# Side-chain swaps in a minibinder against a TFIIB-type domain-containing protein

The starting design was a helical minibinder of 91 residues, set against the strands and adjoining loops of a TFIIB-type domain-containing protein from Terriglobia. All structures and outcomes described here were predicted by a model, and none was measured in an experiment.

Target sequence: MKTRKLEIACPQCGSKEVFYSCTPGCCFNHVCSDCGTTFEPATTATGRTAQGIIPPDPLPDATDPTAECARCTSTEVYMTPDGACVCAKCGSLLTLELTEIAPG

Starting design: NPPGPFEFSEREIRELREMLLNVRGVSEEELEELMRLFYRVRDVLEENRVRTEKDFFRVLKENLSEEEKELFYRYLYHPFIDKLRAWRAAQ

In silico complex, binder last:
Amino acid sequence: MKTRKLEIACPQCGSKEVFYSCTPGCCFNHVCSDCGTTFEPATTATGRTAQGIIPPDPLPDATDPTAECARCTSTEVYMTPDGACVCAKCGSLLTLELTEIAPG
Amino acid sequence: NPPGPFEFSEREIRELREMLLNVRGVSEEELEELMRLFYRVRDVLEENRVRTEKDFFRVLKENLSEEEKELFYRYLYHPFIDKLRAWRAAQ
């Protein structure tokens, strides 16, 4: 199954100018550079798995959107051809939810 | 002139350098590039008298190249946005 890097749009304004703004293992905060909305993607396991997962080529850059697999905590989470999410480490099929974070 | 939100102490700058080298694992050469960007961003934000988050994102979009934005959001975003948010909370 050939995959592509995650595509995430700002939940507030719809912009794709979204940056992963944290360190892996520390947080999963993303920022929209057009409106400043901060949000965190989360995954939920569907209970289904896939095999033969081919990661994107090239792999995502450090500021490309990332998410944590709900089953195995891997950050090798990519888009399937049909627009769902899959973990390349454990094969879990995932759904993606975006949660806005209040600034403070 | 009253102090703006983007004043960093010598200790804060030292802590940022240590975080970049020791936690984020950048090379010494990358560190010097990032510190040049840090001071450039500080100067741009001060020159534009940035006081709101709306102006913060607008000014950075208008003044940083695509390469500079990638480096900024990867490494420097939290130091600057946290300063602005703390300053605004104290007003």

Binder helix 4 supplied most of the interface. Its E70, Y73 and Y77 lay across target F19, S21, V31 and S33, while H78 hydrogen-bonded to the backbone of target S21. Binder R74 rested on target A62 and T63, R85 met target P103, and E66 sat near the like charge of target E17. From helix 3, F57 covered target V31 and G36, and K61 formed a salt bridge with target D34. From helix 1, R24 hydrogen-bonded to target T23.

Each candidate carried one swap in the binder and was compared with the best design so far, from which it was made.

## Y77G

The Y77G candidate underperformed the starting design in predicted binding. Y77, on helix 4, had lain against target S21 and V31, and with glycine there the binder could not be placed with confidence. Glycine removes the side chain and tends to loosen helices, so either effect may have contributed.

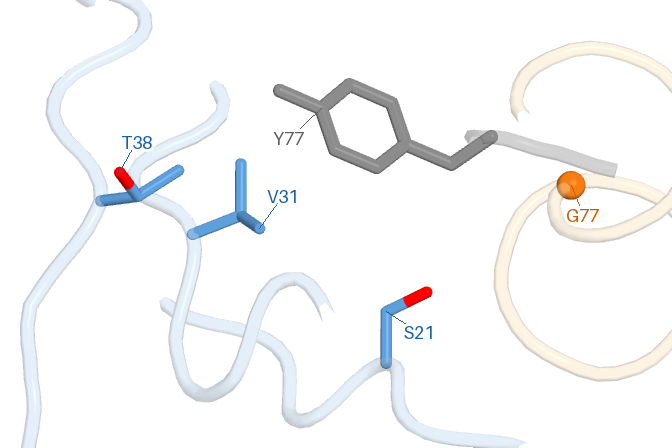
Y77G beside target S21, V31 and T38, with the old side chain in gray, the new residue in orange and target residues in blue. Dashes in these pictures mark polar contacts in a single prediction; a bond that most other predictions lack is treated as absent in the text.

## F57K

The binder bearing F57K was predicted to hold the target less well than the starting design. The helix 3 phenylalanine had covered target V31 and G36, whereas the lysine candidate found no reliable placement. A charged side chain probably suited this nonpolar patch poorly.

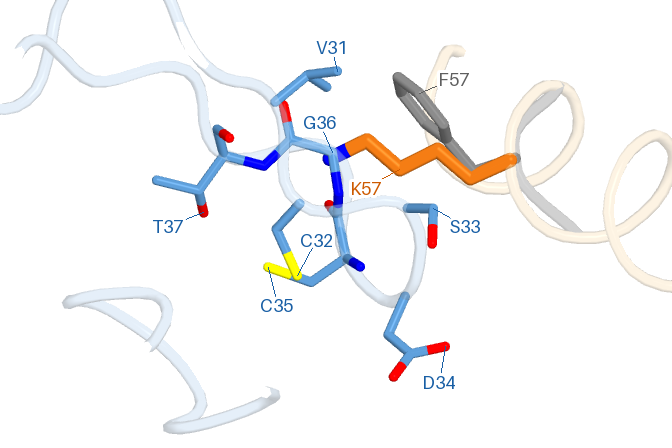
F57K laid onto the earlier design's pose, near target V31, S33, D34 and G36.

## Y73L

Predicted affinity went down with Y73L. Y73, on helix 4, had spanned target F19, V31 and S33, and leucine left the binding arrangement uncertain. Leucine is hydrophobic but shorter and not flat, which suggested that nonpolar character alone was insufficient here.

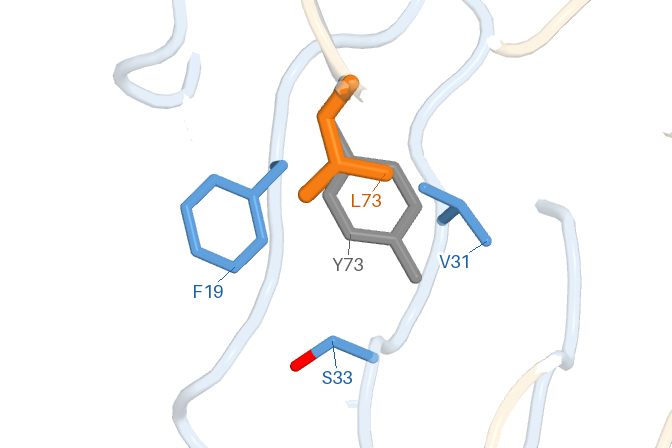
Y73L with target F19, V31 and S33.

## E70K

In modelled binding, the E70K candidate far outperformed the starting design. The helix 4 glutamate had touched target F19. Lysine kept that contact, reached target T63 and formed a salt bridge with target D64. Elsewhere, binder K69 paired with target E17, and binder R74 gained contact with target Y20 and a hydrogen bond to the backbone of target A62. Reversing the charge beside an acidic loop probably helped the whole helix settle. E70K was carried forward.

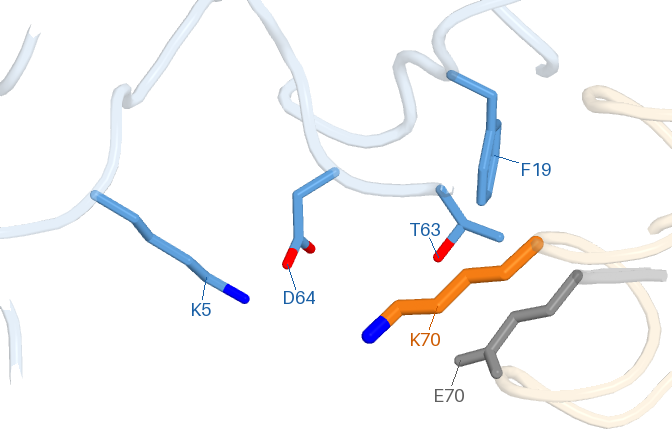
E70K among target K5, F19, T63 and D64.

## Y73H

With Y73H, the binder was expected to attach far more weakly than the best design so far, the E70K candidate. Histidine retained target F19 but lost V31 and S33. Binder K70 gained a salt bridge with target D61 while leaving F19 and T63, and binder R74 lost target Y20. The smaller, more polar ring apparently could not fill the tyrosine's place.

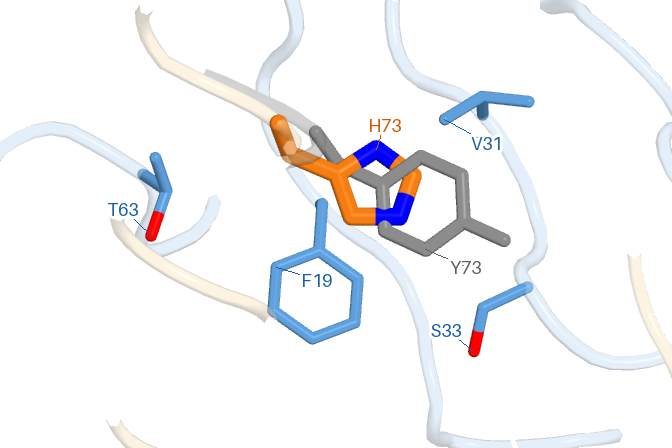
Y73H near target F19, V31, S33 and T63.

## Y73A

Computed affinity fell steeply with Y73A. Alanine left only a methyl group where tyrosine had covered target F19, V31 and S33, and no dependable pose emerged. Because alanine favors helices, lost packing was a likelier cause than a weakened helix.

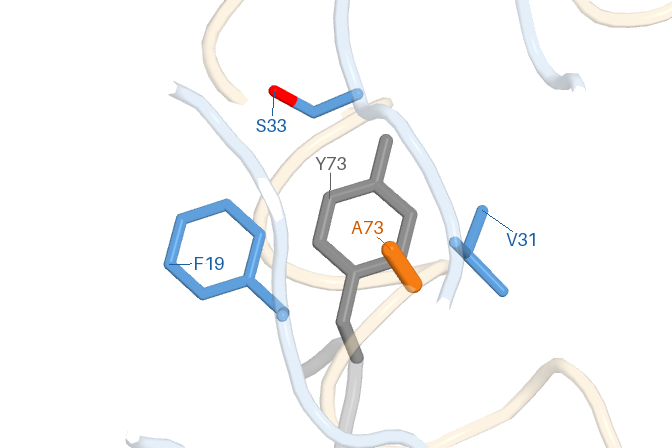
Y73A opposite target F19, V31 and S33.

## R24Y

The R24Y candidate's predicted binding surpassed that of the best design so far. In that design, R24 on helix 1 only grazed target C22, without its starting hydrogen bond to target T23. Tyrosine settled against target T23 and P24. Aromatic rings often pack well on proline, which may explain the gain. R24Y was kept alongside E70K.

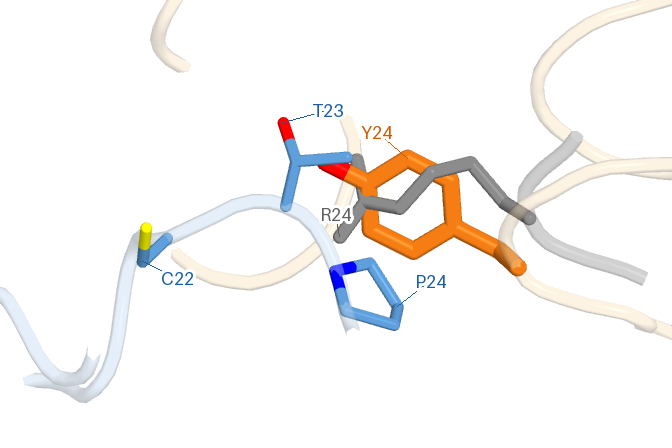
R24Y beside target C22, T23 and P24.

## K61A

The binder bearing K61A was predicted to hold the target about as well as the best design so far. The salt bridge from helix 3 to target D34 disappeared, and alanine made no lasting contact. The pair may have contributed little, as is common when water competes for both charges. The swap was not retained.

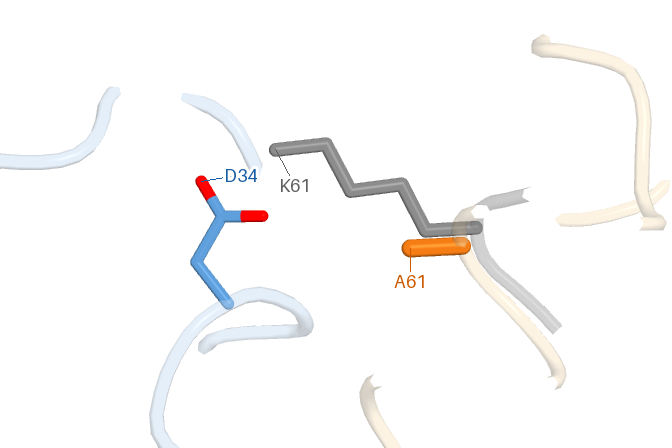
K61A and target D34.

## Y73Q

Predicted affinity dropped sharply with Y73Q. Glutamine touched target F19 but not V31 or S33, and the binder shifted. Binder Y77 moved onto target F19 as K69 and K70 left it, and binder E66 drew away from target E17. A flexible amide seemed unable to seat the helix as the broad ring had.

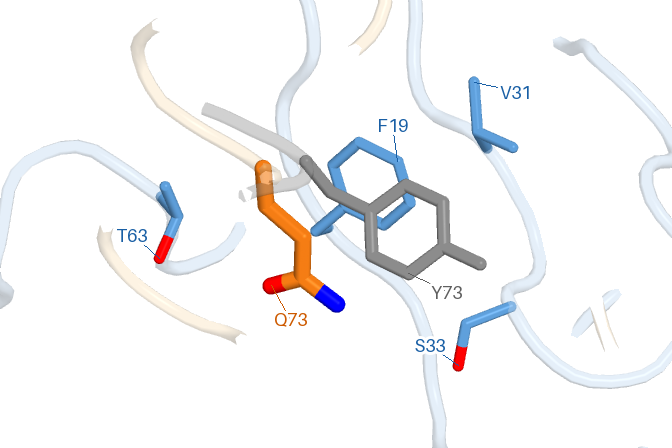
Y73Q with target F19, V31, S33 and T63.

## E66D

Modelled binding of the E66D candidate roughly paralleled that of the best design so far. Aspartate shortened this helix 4 side chain but still placed a negative charge near target E17, so any repulsion presumably persisted. The design kept E66.

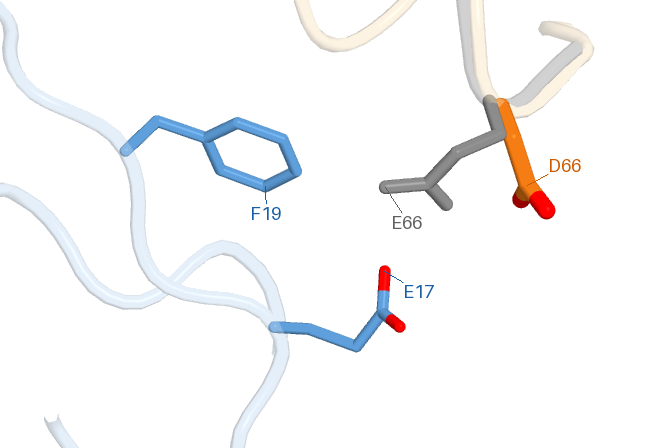
E66D near target E17 and F19.

## K70F

The binder carrying K70F was computed to grip the target far less well than the best design so far. Phenylalanine kept the lysine's contacts with target F19 and T63 and added A62, but binder R74 lost target A62 and T63. The ring may have displaced its neighbor, and it also removed a positive charge beside the target's acidic loop.

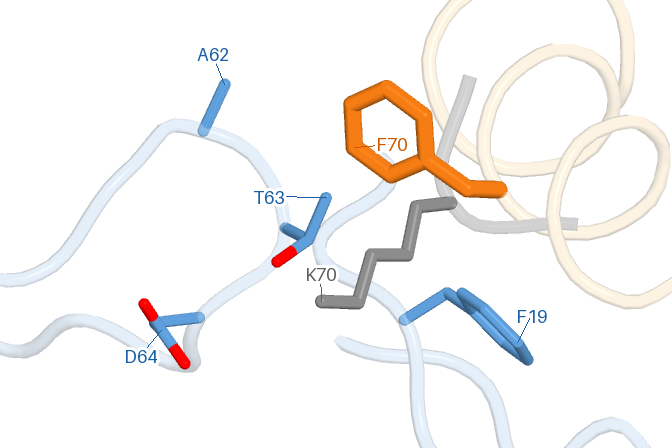
K70F among target F19, A62, T63 and D64.

## Y77I

Expected affinity went down markedly with Y77I. Tyrosine had rested on target V31, whereas isoleucine only brushed target S21 and V31. The shorter, branched side chain probably lacked the reach to pack against this surface.

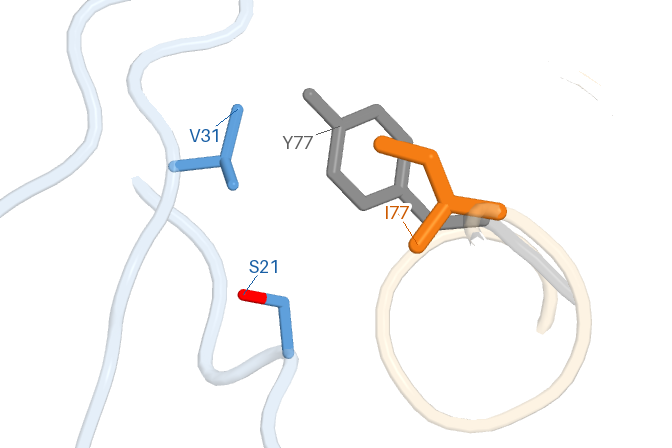
Y77I beside target S21 and V31.

## R74Q

The R74Q candidate fell far short of the best design so far in predicted binding. Arginine, on helix 4, had lain against target Y20, A62 and T63 and hydrogen-bonded to the backbone at target C22 and A62. Glutamine kept only the packing on A62 and T63. The lost reach and hydrogen bonds, with nothing in their place, plausibly caused the decline.

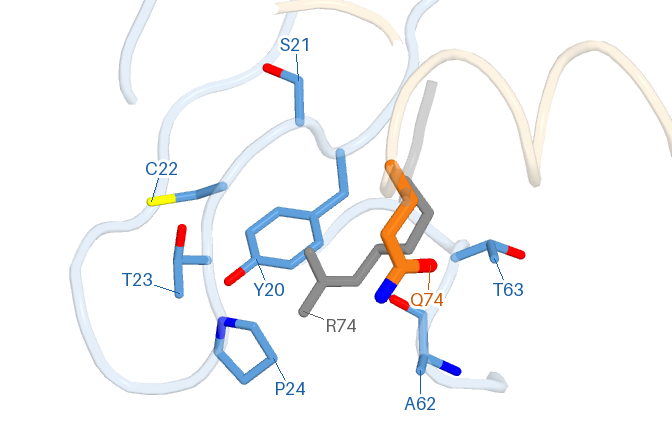
R74Q with target Y20, C22, A62 and T63.

## R74Y

The binder bearing R74Y was predicted to hold the target better than the best design so far. Tyrosine also gave up the arginine's hydrogen bonds, but it preserved contact with target Y20, A62 and T63 and extended to P24. Binder Y73 gained a backbone hydrogen bond with target S21 as well. Broad packing thus appeared able to make up for the lost bonds. R74Y was carried forward with R24Y and E70K.

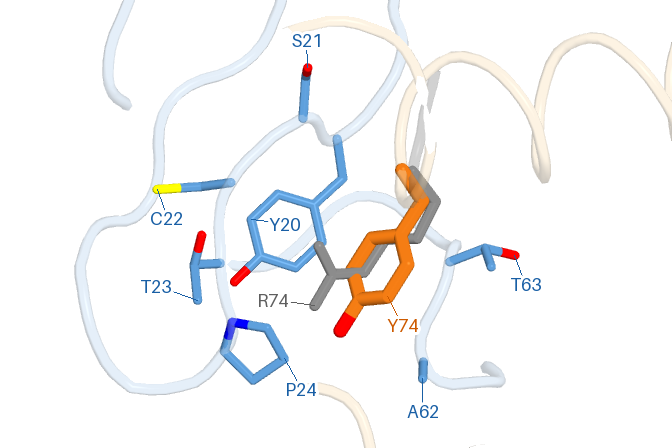
R74Y among target Y20, P24, A62 and T63.

## F57E

Computed affinity decreased greatly with F57E. Glutamate stayed against target S33 and G36 but lost V31, while binder V23 picked up target P24. As with lysine, the likely difficulty was a charge where a ring had covered nonpolar surface.

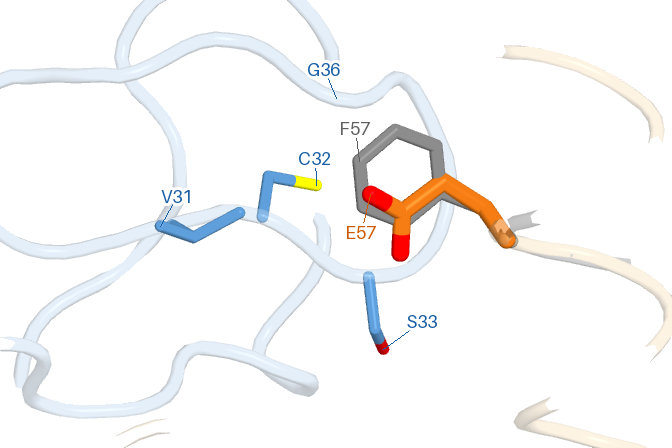
F57E near target V31, C32, S33 and G36.

## K70Y

The K70Y candidate underperformed the best design so far in modelled binding. Tyrosine kept contact with target F19 and T63 and removed a like-charge approach to target K5, but forfeited the salt bridge with target D64. New contacts of binder V23 with target P24 and binder Y74 with target C22 did not compensate. Positive charge seemed more useful here than aromatic bulk.

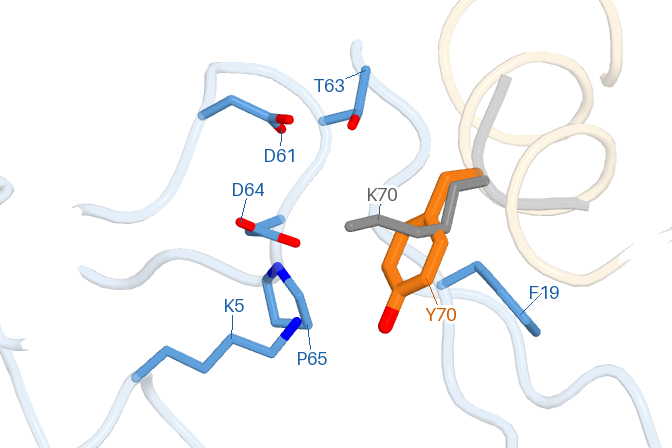
K70Y with target K5, F19, D61, T63 and D64.

## R24Y, E70K and R74Y together

The best design overall combined R24Y, E70K and R74Y. It was predicted to bind far better than the starting design, and its interface was modelled with confidence.

Final design: NPPGPFEFSEREIRELREMLLNVYGVSEEELEELMRLFYRVRDVLEENRVRTEKDFFRVLKENLSEEEKKLFYYYLYHPFIDKLRAWRAAQ

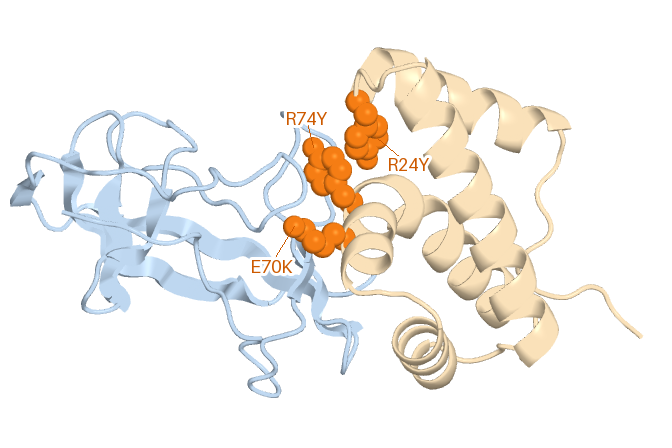
The whole final complex, with the target in pale blue, the binder in pale orange and the R24Y, E70K and R74Y side chains as orange spheres.

## What the predictions favored

The predictions favored aromatic binder residues at positions 57, 73 and 77, covering the target's strand surface around F19 and V31. Tyrosine also did better than arginine at binder positions 24 and 74, where both rings met target P24 and Y74 additionally spanned target Y20, A62 and T63. At binder position 70, the preferred residue was lysine, whose chain could lie on target F19 while its charge reached target D64. The salt bridge from binder K61 appeared dispensable, and shortening binder E66 made little difference.

On these predictions, the binder swaps to avoid were smaller side chains at 73 or 77, a charge of either sign at 57, glutamine at 74, and an acidic or aromatic residue at 70.